Biochemist: The target is the HicA toxin from Bacillales.

Target sequence: MQPRKTREIEASLQRKGFRKSNRDHHYFVLYVDGKKTSVFTKTSHGMKEYDGLLLRNMARQLRLTIEQLYELIDCPLTLEDYIGILRDSGEI

Starting minibinder: QEEEEDDDELMNEGFKLLDEVDELLEEVAKYGNTEEIEKMIDFINNQLFEFINAVDNGEGDPEFYYSKLERIKESLRILKRIIEKKLQ

In silico complex, binder last:
Amino acid sequence: MQPRKTREIEASLQRKGFRKSNRDHHYFVLYVDGKKTSVFTKTSHGMKEYDGLLLRNMARQLRLTIEQLYELIDCPLTLEDYIGILRDSGEI
Amino acid sequence: QEEEEDDDELMNEGFKLLDEVDELLEEVAKYGNTEEIEKMIDFINNQLFEFINAVDNGEGDPEFYYSKLERIKESLRILKRIIEKKLQ
């Protein structure tokens, strides 16, 4: 599994409809049509990179396969694609 | 809605436990043959996800939140002992 830097993950999440909470943690909640969903993840402030099991864990939180998570981070998976995946699975 | 301060504290507790799960995943990632531990971590992660969503959405009552949180903490303590034993 190739690692991804935490800052890259955070930037991609915000581009894909997640809003960041400025609490003690980097908490990212997906909003669709201005409405908060139950889909969220977080990043730990002390982690510079996510890889292996951590990325698989994040993919599960985001209702994605690990390959789809890489596509979300690396940009080919659009916000519309992601919303489609979530609706098809009944997650939103 | 003055209850938001208590909800913020519960949310922060939930995030703190998610940080502990991430730390365990990082430790476990140093070893091979970890599939069983990964499944146990995934279960706790899902329980935390449900807890945080319930608190954030105002679902249930305070006794439900505290009971759920205590069960998650116990599960995490058990998992930590299993990880320590298996990785010795």

Structural biologist: All structures and outcomes here are computed predictions, untested by experiment.

Biochemist: What does V28F do in the binder's first helix?

Structural biologist: Predicted affinity is about the same, so the starting design remains the current lead. V28 only grazes target L53. The mutant has no reliably modelled pose, so I can't say where the ring goes.

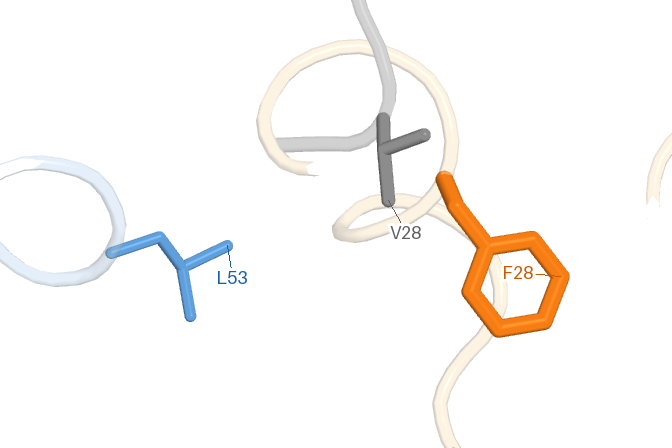
V28F beside target L53, with the old side chain gray, the new one orange and target residues blue. Each close-up shows one of several predicted models, with close polar atoms joined by dashes; the text counts only contacts that most of the models share.

Biochemist: And D19E, on the same helix?

Structural biologist: Predicted affinity hardly moves, and D19 stays. Glutamate keeps the salt bridge to target K42 and the hydrogen bond to S44, which may be what matters here. It loses contact with target H25, and binder M11 leaves target Y27.

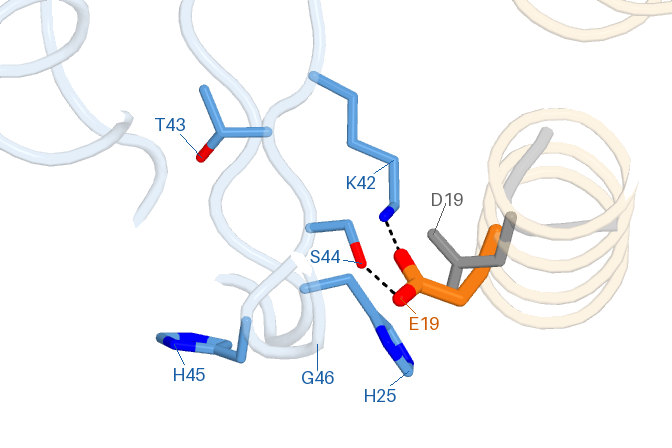
D19E with target H25, K42 and S44.

Biochemist: What about D42V, in the second helix?

Structural biologist: Predicted affinity is much higher, and this mutant becomes the current lead. Aspartate forms a salt bridge with target R60, whereas valine simply rests against that arginine. Elsewhere, binder F15 shifts from target H25 to D24. Binder D19 and D22 settle against target S44, giving up a hydrogen bond to H25 and a salt bridge to K42, respectively. The benefit may come from a nonpolar group suiting the arginine's carbon chain, or from this wider adjustment.

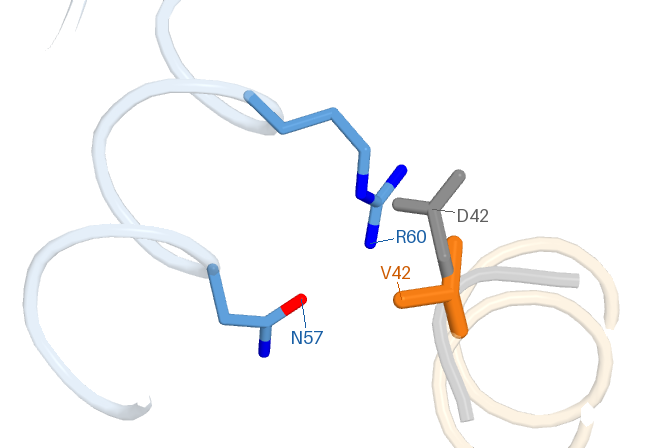
D42V with target N57 and R60.

Biochemist: How does F49W fare, further along that helix?

Structural biologist: It gives much lower predicted affinity and is dropped. F49 lies against target F40 and Q61. Tryptophan may be too bulky there, though the mutant has no dependable pose to show it.

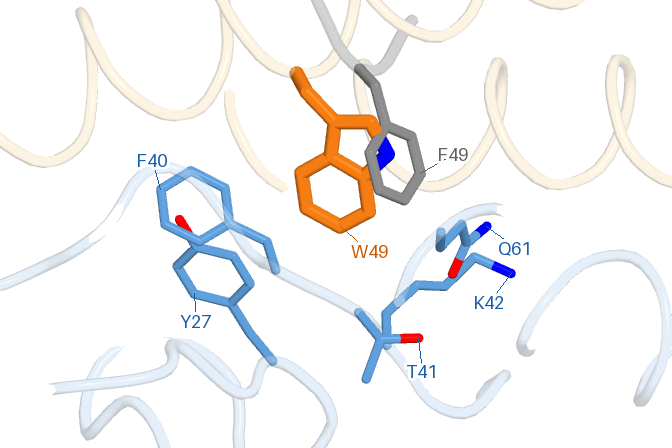
F49W with target Y27, F40 and Q61.

Biochemist: What happens with D8E, early in the first helix?

Structural biologist: Predicted affinity is essentially unchanged, so D8 remains. Its salt bridge to target R23 fades to a glancing contact with the longer glutamate, and binder L25 leaves target L53. That particular bridge seems dispensable, at least while the charge remains.

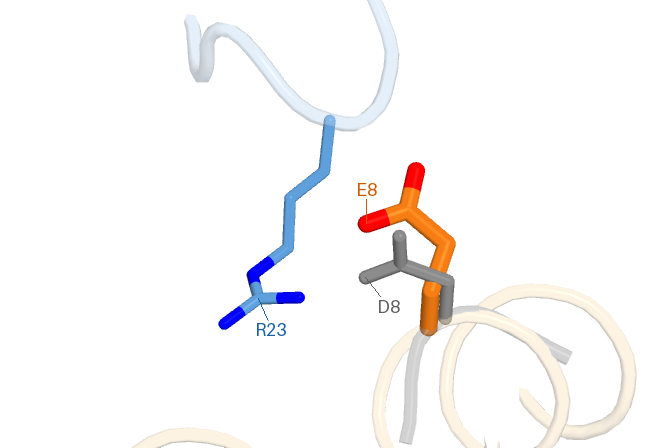
D8E beside target R23.

Biochemist: And F15Q?

Structural biologist: Predicted affinity is far lower, and the current lead keeps F15. From the first helix, its ring nestles against target D24, Y27 and K42. The mutant can't be placed with confidence, but a polar amide is probably a poor substitute for that broad nonpolar surface.

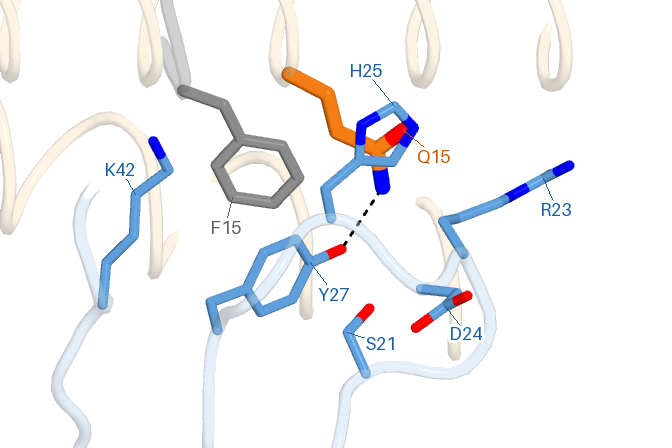
F15Q with target D24, Y27 and K42.

Biochemist: What does D56M do in the second helix?

Structural biologist: Much lower predicted affinity rules it out. D56 hydrogen-bonds to target Y27 and pairs with the charge of K36. Methionine touches target K36 and F40 but can make neither polar interaction, which likely explains the cost. Binder F15, D19 and D22 also rearrange their contacts.

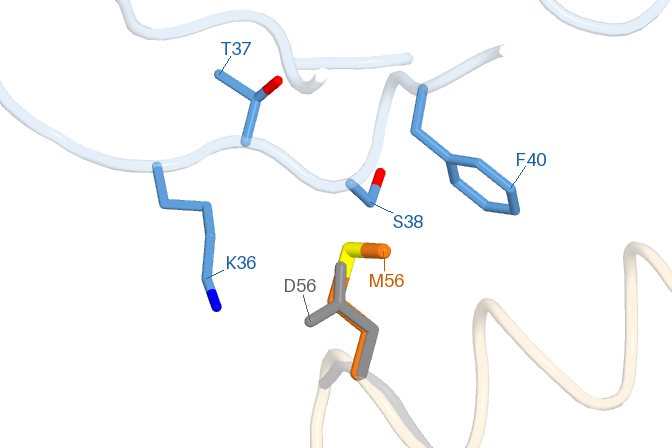
D56M with target K36 and F40, the old binder superimposed on the new pose.

Biochemist: Back at binder position 19, what about D19W?

Structural biologist: This mutant's predicted affinity is far lower, so aspartate stays. No trustworthy pose emerges. Since glutamate is tolerated, I suspect the site beside target K42 and S44 favors an acid and has little use for a large, uncharged ring.

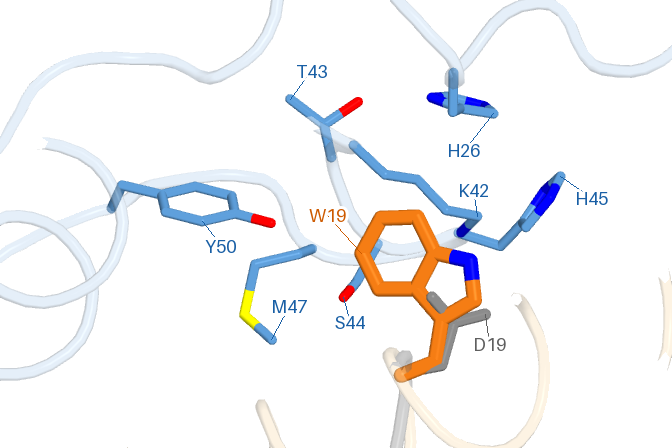
D19W superimposed on the earlier design's pose, with target K42, S44 and H45.

Biochemist: And D22S, one turn along?

Structural biologist: Predicted affinity is again much lower, and the swap is discarded. D22 hydrogen-bonds to target S44 and Y50 and leans on L54. Serine may be too short to span those partners, although the mutant's placement is uncertain.

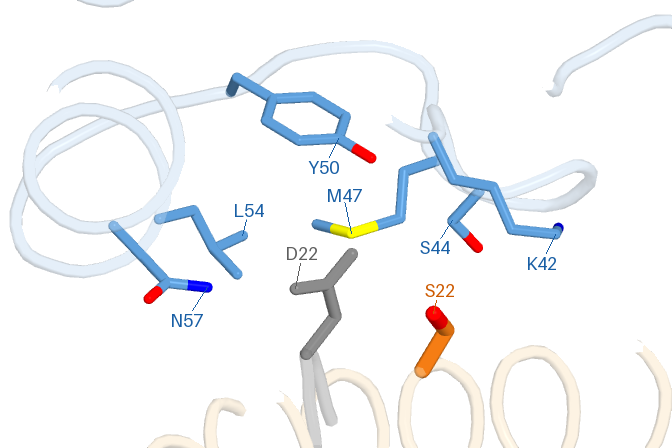
D22S with target S44, Y50 and L54.

Biochemist: What comes of E26W, another turn on?

Structural biologist: There is little change in predicted affinity, and E26 is retained. Glutamate sits against target M47, while tryptophan meets target L54 instead, apparently an even trade.

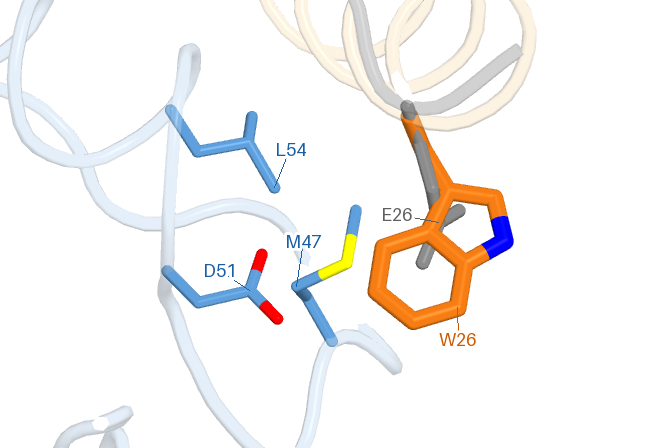
E26W with target M47 and L54.

Biochemist: How about F49M?

Structural biologist: Predicted affinity is higher, so F49M joins D42V in the current lead. Methionine keeps the contacts with target F40 and Q61. Nearby, binder N53 now touches target S38 and F40 and hydrogen-bonds to the S38 backbone. A slimmer, flexible side chain may let the second helix settle better, which would also fit the tryptophan result at this position.

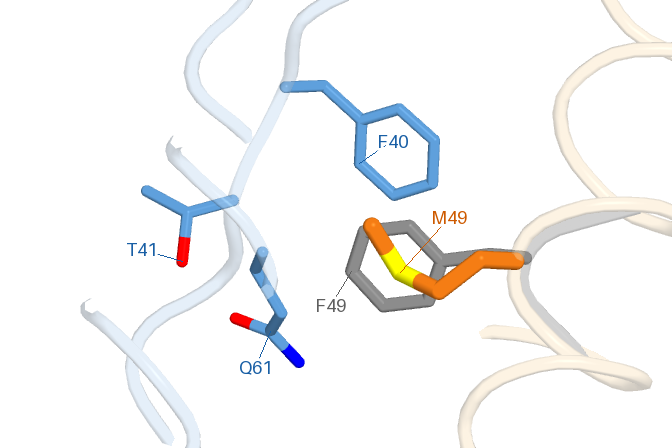
F49M with target F40, T41 and Q61.

Biochemist: And the same swap in the first helix, F15M?

Structural biologist: Here predicted affinity is lower, so F15 stays. Methionine retains target Y27 and K42 and adds F40, but loses the ring's contacts with R23 and D24. Binder I52 also leaves target Y27. Together with glutamine, this suggests a preference for a broad aromatic face.

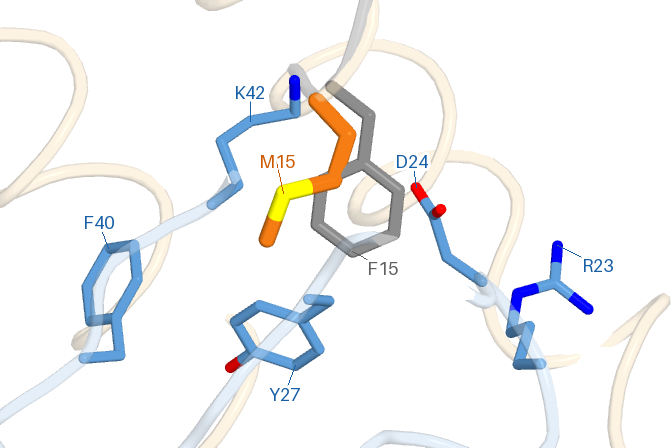
F15M with target R23, D24, Y27, F40 and K42.

Biochemist: What does D8L do?

Structural biologist: It lowers predicted affinity and isn't kept. Leucine merely brushes target R23, with no salt bridge. Binder M11 and F15 lose that arginine too, and F15 leaves target D24, although binder D22 regains its bridge to target K42. Because glutamate is tolerated, negative charge near R23 may matter more than an exact pairing.

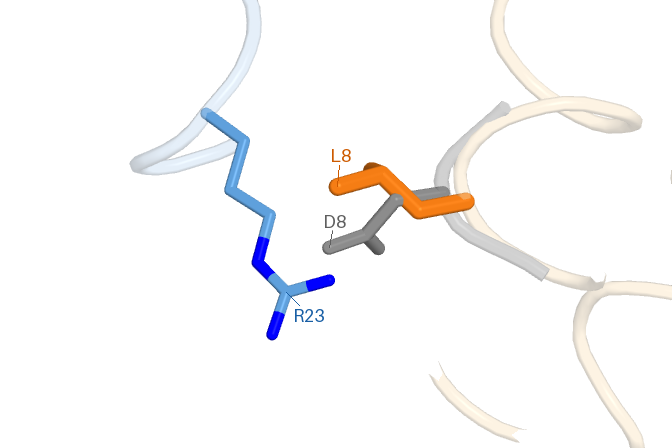
D8L beside target R23.

Biochemist: What about L18W, in the middle of the first helix?

Structural biologist: Predicted affinity comes out higher, and the current lead takes on this swap. Leucine contacts only target K42, whereas tryptophan spreads across F40, T41, K42 and Q61. That wider coverage plausibly outweighs binder N53 losing its contact and backbone hydrogen bond with target S38.

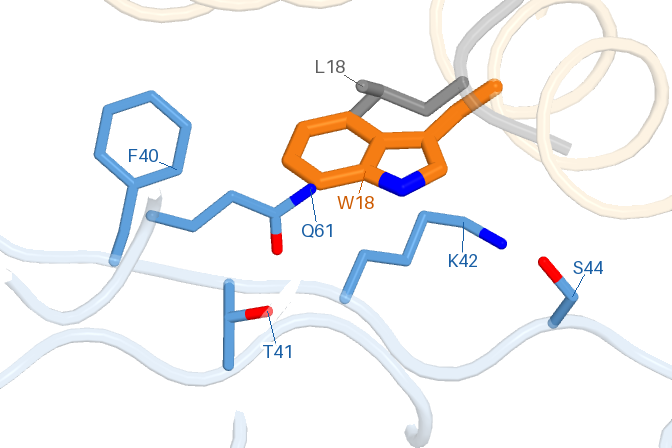
L18W with target F40, T41, K42 and Q61.

Biochemist: And N53Q, in the second helix?

Structural biologist: Predicted affinity stays about level, so N53 remains. The longer glutamine keeps the contact with target F40 and reaches S38, restoring the backbone hydrogen bond. The contacts don't explain why this brings no gain.

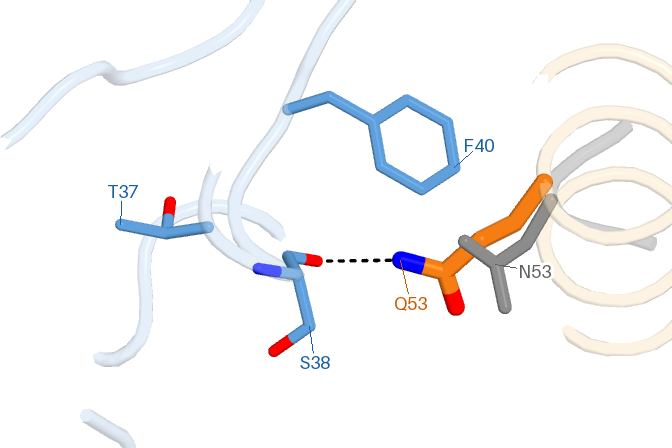
N53Q with target S38 and F40.

Biochemist: What does G58Y do?

Structural biologist: It makes no real difference to predicted affinity, and glycine stays. This binder loop position has no consistent target contact, and even tyrosine only skims target R23.

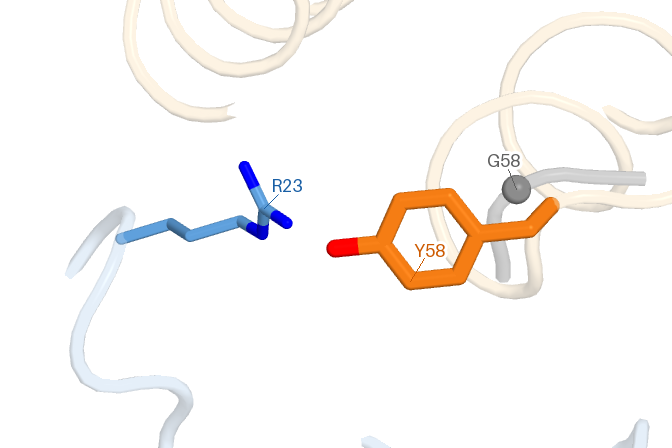
G58Y beside target R23.

Biochemist: Which design is best overall?

Structural biologist: The current lead, L18W/D42V/F49M, has much higher predicted affinity than the starting design, and its interface is modelled with confidence.

Final sequence: QEEEEDDDELMNEGFKLWDEVDELLEEVAKYGNTEEIEKMIVFINNQLMEFINAVDNGEGDPEFYYSKLERIKESLRILKRIIEKKLQ

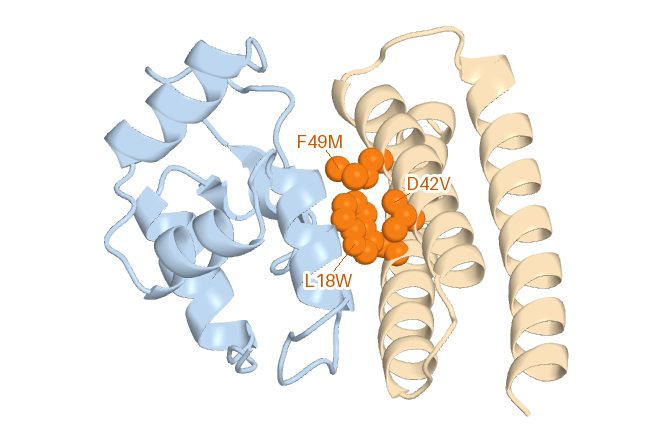
The whole final complex, with the target pale blue, the binder pale orange and the L18W/D42V/F49M side chains as orange spheres.

Biochemist: So what does this target want from a binder?

Structural biologist: The predictions favor two helices presenting a nonpolar center flanked by acids. In the center, binder F15 covers target D24, Y27 and K42, and binder W18 extends over the target strand from F40 to K42. Both positions suit aromatic rings. Binder position 49, against target F40 and Q61, does better with flexible methionine. Binder M11 and I52 also meet target Y27, and binder L25 and A29 meet target L53, but no swap tests them.

Among the acids, binder D19 engages target K42 and S44, binder D22 engages target S44 and Y50, and binder D56 engages target Y27 and K36. Binder D8 faces target R23. Glutamate serves about equally well at positions 8 and 19. Not every salt bridge is worth keeping, though: valine is strongly favored over aspartate at binder position 42, even though it has no steady target contact in the final model.

The predictions argue against removing the charge at binder positions 8, 19, 22 or 56, giving up the ring at 15, or putting tryptophan at 49. Aromatic swaps at 26, 28 and 58 bring no predicted benefit. Among these mutants, extra bulk pays only at position 18, where it reaches more of the target's surface.